# Fitting a nanobody to a lipoate–protein ligase

An aspartate projected from a helix at the heart of this binding site, with a lysine one turn before it and a glutamate one turn after. The target was a lipoate–protein ligase from a Candidatus Bathyarchaeota archaeon, and the binder was a nanobody. All structures and effects on binding described here were computed, not measured.

Target sequence: MSGANSKIFLLALKTLNLSAGSLKIFLFWWFSMLRAEYKAEGGKLIKVQLKKEDDKIGFIRITGDFFMHPEDLIEDFEKALLGCPINEDVITKVIRDFINERRATLLGATPEDFAKCIIKAGGNVG

Starting nanobody: EVQLVESGGGLVQAGESLRLSCAASGSIGDIYTAGWYRQPPGKQREGVAAIYPRGNTTYAESVKGRFAISKANAKNTVYLQMNSLRPEDTAVYYCKVLDSSDYYWGQGTQVTVSS

Folding the sequences together gives this model.
Amino acid sequence: MSGANSKIFLLALKTLNLSAGSLKIFLFWWFSMLRAEYKAEGGKLIKVQLKKEDDKIGFIRITGDFFMHPEDLIEDFEKALLGCPINEDVITKVIRDFINERRATLLGATPEDFAKCIIKAGGNVG
Amino acid sequence: EVQLVESGGGLVQAGESLRLSCAASGSIGDIYTAGWYRQPPGKQREGVAAIYPRGNTTYAESVKGRFAISKANAKNTVYLQMNSLRPEDTAVYYCKVLDSSDYYWGQGTQVTVSS
């Protein structure tokens, strides 16, 4: 267990005042979170936090230096990905559909770039 | 071979409702997204509504609050409930489905709303 994960464990004990059963649930959720960063040539940084459920996206948080307008679309963007299989082709197509349907402006990253970051996160060991 | 067949279109008076159906047949895989598009007379095809894998939906501003998209995964069918119809909703309506392989489009169904 890395030093960062040990600090998260200690913080959960101190800050959340969890029972033993609740602490086990919190730590399982935290350590099952997958993470990756990706930056395409000439693009901006993408960061992903991902939890898989039955080899599909169960939770996702997307941050980074790319531009998305309207900026409040990011939450809906994350929700659109829930339930997608961890498959680059499908994820790319879902993202492309979302951008087109919402008429979102996306700069510094392509649908393919997000999909690559998500696949990278999905291949990591949490 | 995958086929999408739209139904439920027709001629209605302004203020009335219609329910469009889009049934997928053949060897379609899991449906990940589905959408409804429309082409008004003399205009480009435009998006109307979409539904994503976990059921989140989006709508064009002009139909928000009046139209509702849904899907029945067990029947491989996508629906569009259209309430409070207006003459401006007159168009050929097409469904689109994304499965694991590709996008599929229906052949379209005419909706005409008279004043």

Residues are numbered sequentially along each chain, not by an antibody scheme, and belong to the nanobody unless assigned to the target.

In the starting model, CDR3 met the target's Lys93 and Asp97, while CDR1 lay against target Pro85, Val90 and Val94. CDR2 stretched from the target's Glu101 and Arg102 to its loop around Gly83. Each candidate was built from and compared with the template, the best design so far.

## CDR2 and CDR3 on either side of the site

The first candidate, with tyrosine in place of Pro53 and isoleucine in place of Leu98, was disfavored by the calculation. Pro53 had rested on target Gly83 and Cys84, and Leu98 on target Lys93. The new complex could not be modelled reliably, and neither change could be blamed individually.

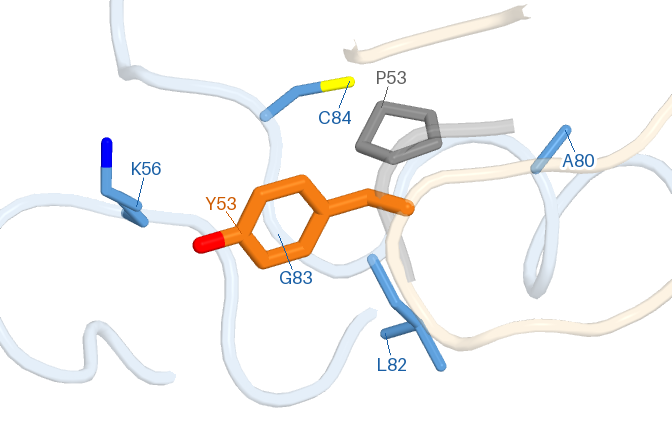
Tyrosine (orange) in place of Pro53 (gray), with target residues including Gly83 and Cys84 in blue. These views use one predicted model apiece and draw its polar contacts as dashes; some don't hold up in repeat predictions, and the text doesn't count them.

Aspartate in place of Tyr103 was predicted to be harmless but no improvement, so the template stayed. The tyrosine had packed against target Lys93 and Asp97 and hydrogen-bonded to both, whereas aspartate brought a like charge near that Asp97. New contacts may have compensated: Leu98 reached target Val94, and the Ala49 backbone bonded to target Glu101.

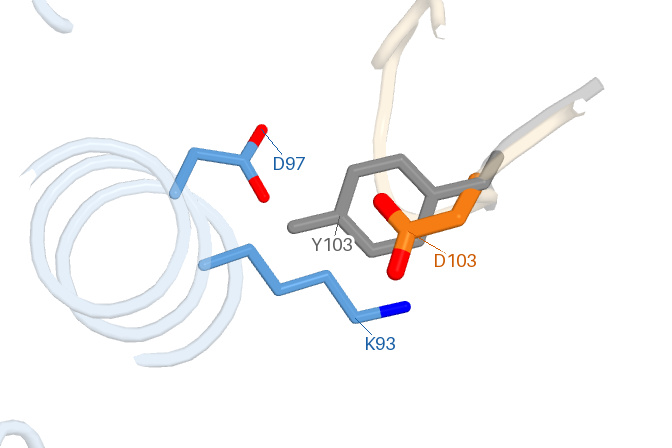
Aspartate in place of Tyr103, with target Lys93 and Asp97.

Leucine in place of Pro53 was expected to reduce affinity greatly. Proline's fit against target Gly83 and Cys84 gave way to an uncertain binding arrangement. Together with the tyrosine candidate, this suggested little room for a large side chain against that loop.

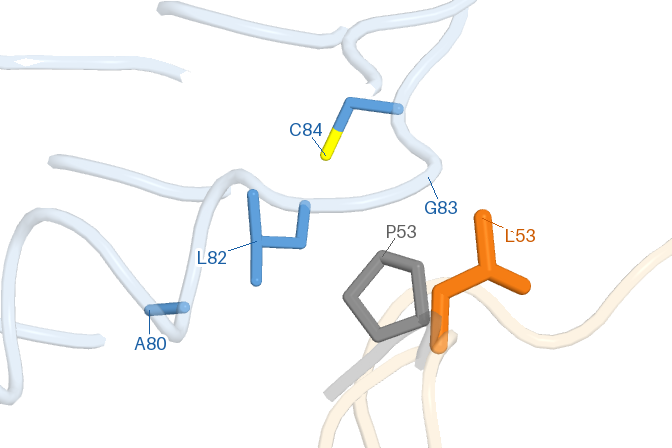
Leucine in place of Pro53, with target Leu82, Gly83 and Cys84.

The calculation disfavored leucine in place of Arg54 combined with glycine in place of Ser100. Arg54 had formed a salt bridge with target Glu53 and hydrogen bonds to the target backbone at Ile57 and Leu82, while Ser100 only grazed target Val90. Without a dependable model of the candidate, the cause remained open.

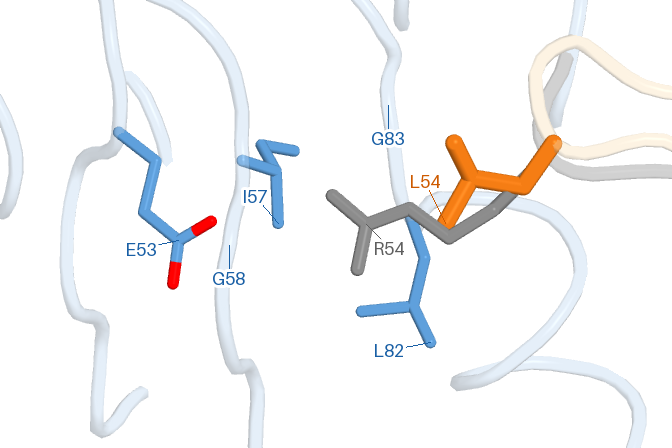
Leucine in place of Arg54, with target Glu53, Ile57 and Leu82.

## Along the charged helix

Arginine in place of Thr33, with alanine in place of Ser100, was predicted to be helpful, and both changes entered the template. Threonine had touched target Val94 and hydrogen-bonded to target Asp97. The longer, positive arginine formed salt bridges with both Asp97 and Glu101 of the target, although backbone hydrogen bonds from Arg54 and Ser101 were lost. Position 100 remained peripheral, making arginine the likelier contributor, but it was not tested alone.

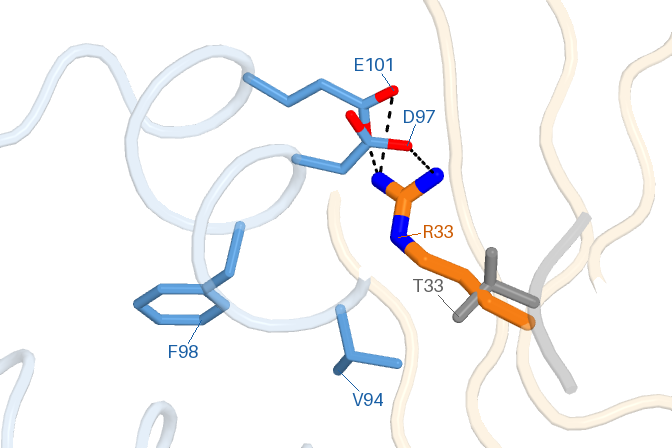
Arginine in place of Thr33, with target Val94, Asp97 and Glu101.

On this template, aspartate in place of Tyr103 was expected to enhance affinity, and it was kept. The tyrosine's contacts with target Lys93 and Asp97 shrank to a light touch on the lysine. Thr58 took over from Tyr37 in hydrogen-bonding to target Glu101, and Leu98 gained target Val94. The close approach of like charges seen earlier was absent, so Arg33 may have made the neighborhood more hospitable to an acid. The same change had fared differently in a new background.

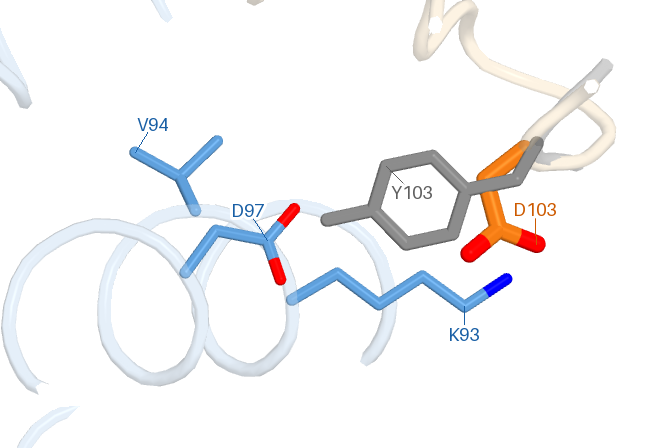
Aspartate in place of Tyr103, with target Lys93, Val94 and Asp97.

Glycine in place of Leu98 was strongly disfavored by the calculation. Leucine had covered target Lys93 and Val94, while glycine held no lasting contact, and Thr58 lost its hydrogen bond. Extra packing by Arg33 and Tyr52 apparently could not replace the missing nonpolar side chain.

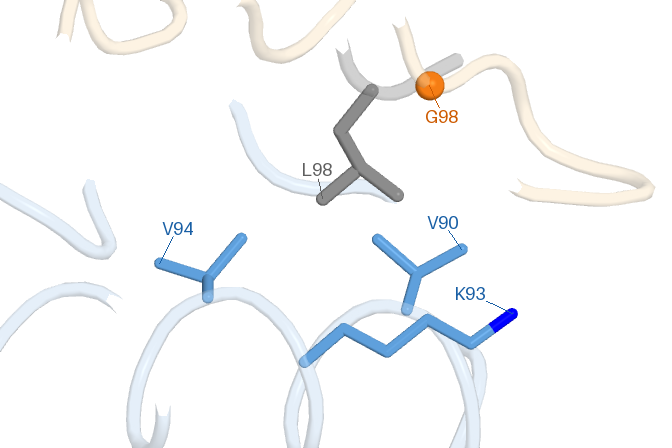
Glycine in place of Leu98, with target Val90, Lys93 and Val94.

A candidate with asparagine in place of Thr58 and serine in place of Leu98 was predicted to be very harmful to binding. Thr58 had engaged target Glu101 and Arg102, and Leu98 an earlier stretch of the same helix. No trustworthy complex emerged, though a small polar serine plausibly shared glycine's shortcoming.

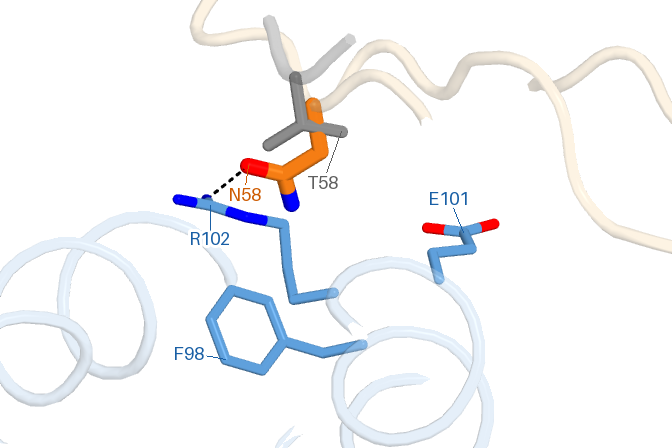
Asparagine in place of Thr58, with target Phe98, Glu101 and Arg102.

With glycine in place of Arg33 and serine in place of Asp102, affinity was expected to fall sharply. The nanobody's placement became uncertain. Since Asp102 had only brushed target Lys93, removing the arginine that bridged target Asp97 and Glu101 seemed the likelier cause.

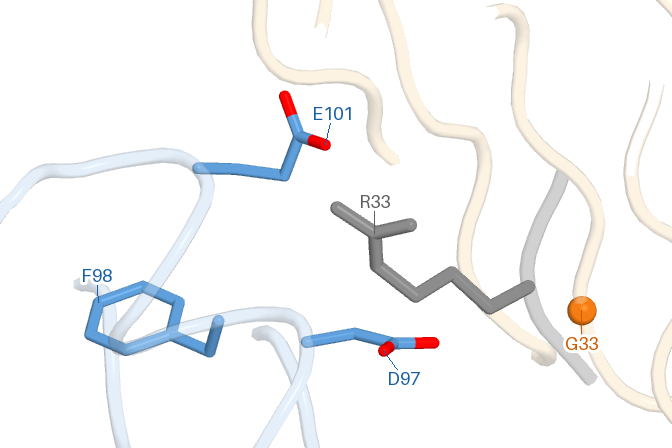
Glycine in place of Arg33, with target Asp97, Phe98 and Glu101.

Proline in place of Leu98, alongside glycine in place of Asp102, was heavily disfavored by the calculation. Both original residues had faced target Lys93, the leucine more closely, and the new contacts could not be established. Proline restricts a backbone and glycine loosens it, so CDR3 may have changed shape.

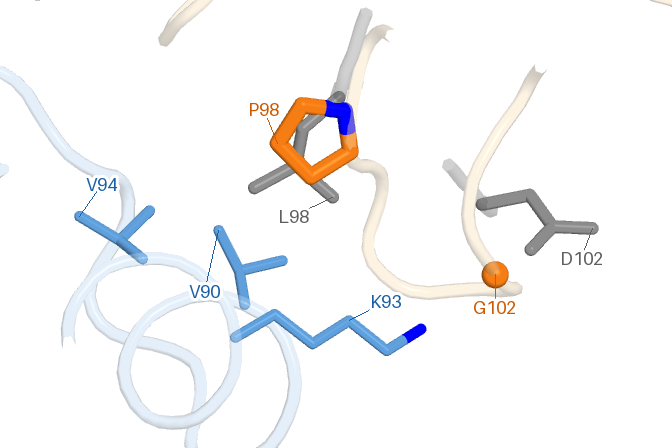
Proline in place of Leu98 and glycine in place of Asp102, with target Val90, Lys93 and Val94.

## CDR2 and CDR1 around the target's loop

Alanine in place of Pro53 and tryptophan in place of Thr58 were together expected to enhance affinity greatly, and both joined the template. Alanine preserved the contact with target Gly83. Tryptophan gave up threonine's hydrogen bond but lay against target Glu101 and Arg102, whose long side chains offer carbon surface to a broad ring. Tyr52 gained packing and a hydrogen bond with target Glu101, and Tyr32 reached target Lys56, while Leu98 left target Val94. The credit belonged to the pair, as neither change was isolated.

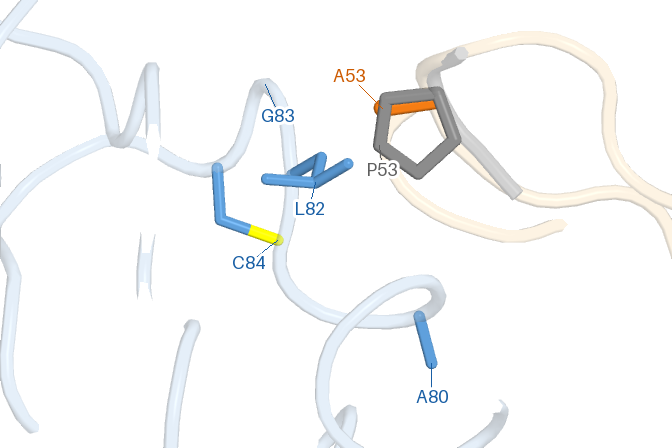
Alanine in place of Pro53, with target Leu82, Gly83 and Cys84.

Aspartate in place of Tyr32 was predicted to be very harmful. The ring had rested on target Lys56, Pro85 and Val90, and no convincing complex was found without it. A short, charged side chain probably suited this largely nonpolar patch poorly, despite the nearby lysine.

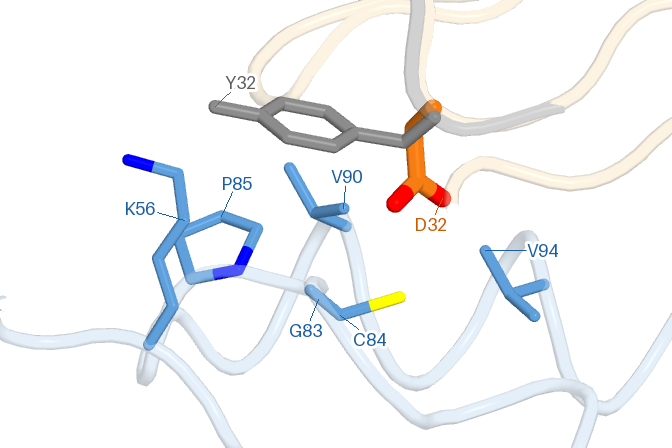
Aspartate in place of Tyr32, laid onto the earlier design's pose, with target Lys56, Pro85 and Val90.

Glycine in place of Arg54, with isoleucine in place of Asn56, left predicted affinity about level and was not adopted. The salt bridge to target Glu53 disappeared, but glycine made a backbone hydrogen bond with target Leu82. Isoleucine settled against target Asp76 and Lys79, where asparagine had made little contact, so gains may have balanced losses.

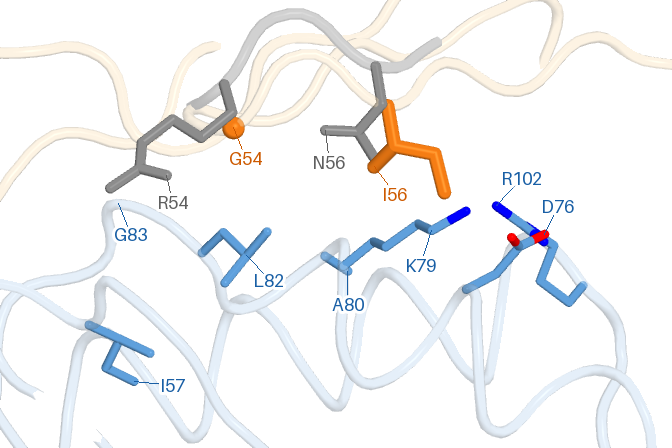
Glycine in place of Arg54 and isoleucine in place of Asn56, with target Asp76, Lys79 and Leu82.

## Salt bridges at the rim

The calculation was indifferent to asparagine in place of Asp102, and the template was retained. By now Asp102 formed a salt bridge with target Lys93, which the neutral amide scarcely reached. That bridge seemed to be worth little, as is common for charge pairs exposed to water.

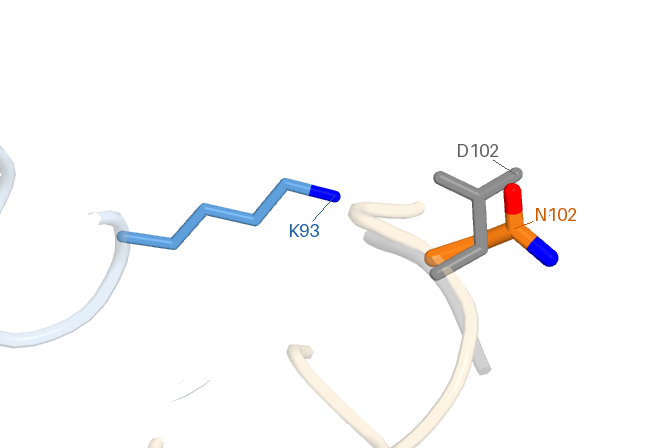
Asparagine in place of Asp102, with target Lys93.

Asparagine in place of Arg54 plus proline in place of Leu98 was expected to reduce affinity substantially. Of arginine's partners, asparagine kept only target Leu82. Proline still touched target Lys93, but Tyr32 and Tyr52 lost some packing. Because Arg54 had already been replaced once without net cost, suspicion fell more on the proline.

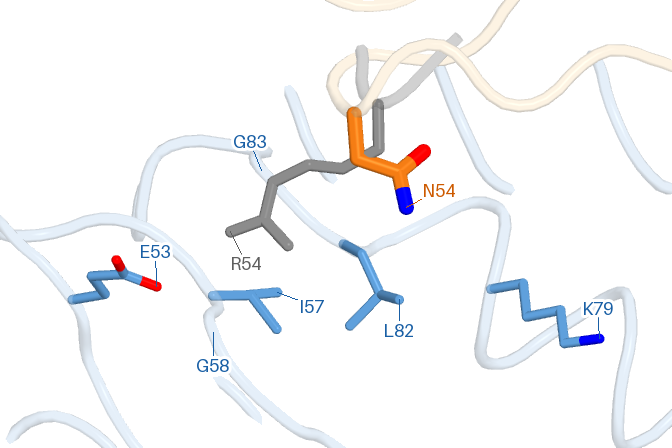
Asparagine in place of Arg54, with target Glu53, Ile57 and Leu82.

## Across the CDR2 face

The calculation strongly disfavored leucine in place of Ala50 paired with threonine in place of Asp99. Both positions only skimmed the target before and after. However, target Glu101 lost its salt bridge from Arg33 and its hydrogen bond from Tyr52, suggesting that added bulk at position 50 disturbed its neighbors.

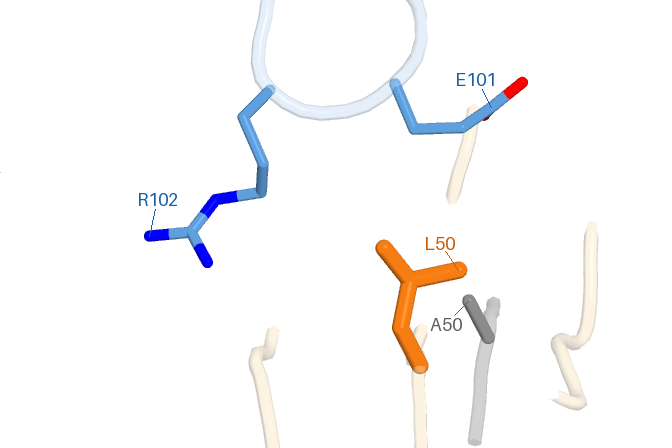
Leucine in place of Ala50, with target Glu101 and Arg102.

Asparagine in place of Tyr52 was predicted to be highly harmful. Tyrosine had spanned target Ala80, Val94 and Glu101, hydrogen-bonding to the last. Asparagine made only a hydrogen bond to the backbone of target Lys79, and Tyr32 and Arg54 also lost contacts. The small amide apparently could not fill the ring's space, despite new contacts elsewhere.

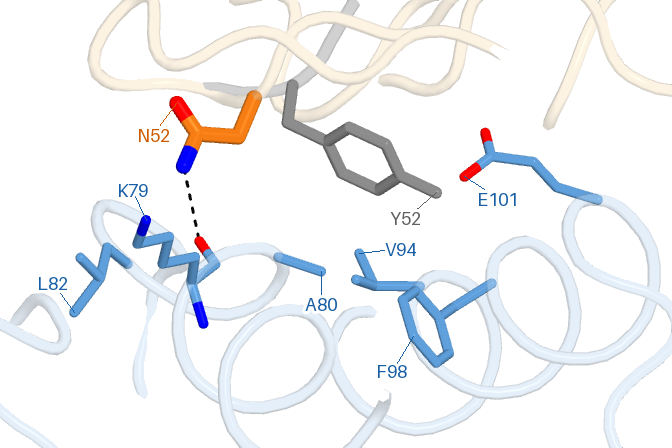
Asparagine in place of Tyr52, with target Lys79, Ala80, Val94 and Glu101.

Alanine in place of Arg54 was predicted to be harmless, with no gain to carry forward. Alanine lost the links to target Glu53 and Ile57, but packed against target Leu82 and bonded to it backbone to backbone. Arginine's side chain thus appeared dispensable, however well connected it looked.

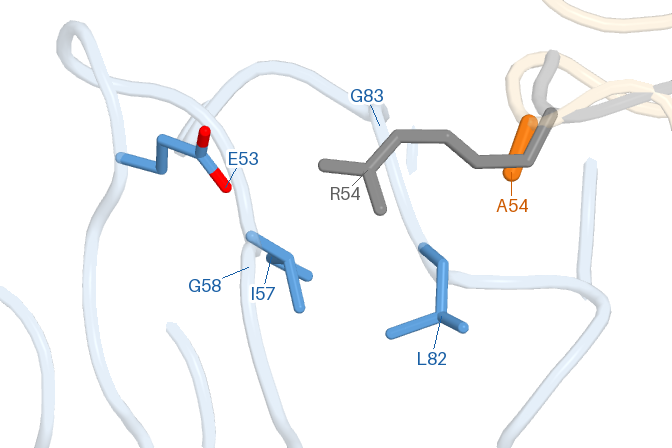
Alanine in place of Arg54, with target Glu53, Ile57 and Leu82.

## The whole interface

The best design carried arginine in place of Thr33, alanine in place of Pro53, tryptophan in place of Thr58, alanine in place of Ser100 and aspartate in place of Tyr103. The calculation strongly favored it over the starting nanobody and modelled its interface with confidence.

Final nanobody: EVQLVESGGGLVQAGESLRLSCAASGSIGDIYRAGWYRQPPGKQREGVAAIYARGNTWYAESVKGRFAISKANAKNTVYLQMNSLRPEDTAVYYCKVLDASDDYWGQGTQVTVSS

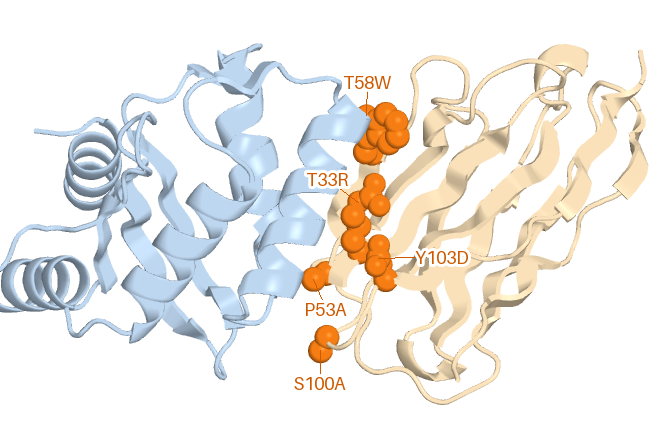
The final complex, with the target pale blue, the nanobody pale orange and the changed side chains as orange spheres.

The predictions favored a binder that met the target's Asp97 and Glu101 with positive charge, Arg33 bridging both and the unaltered Lys96 pairing with the aspartate. They also favored aromatic rings at positions 32 and 52, covering the target's nonpolar patches, and leucine at 98 against target Lys93. A small residue at 53 beside target Gly83 was favored jointly with tryptophan at 58 across target Glu101 and Arg102.

The salt bridges from positions 54 and 102 appeared optional, and aspartate at 103 was favored only once Arg33 and Ala100 were present. The predictions argued against bulk at 53 and probably 50, against small polar replacements for Tyr32 or Tyr52, and against designs that gave up Arg33 or Leu98.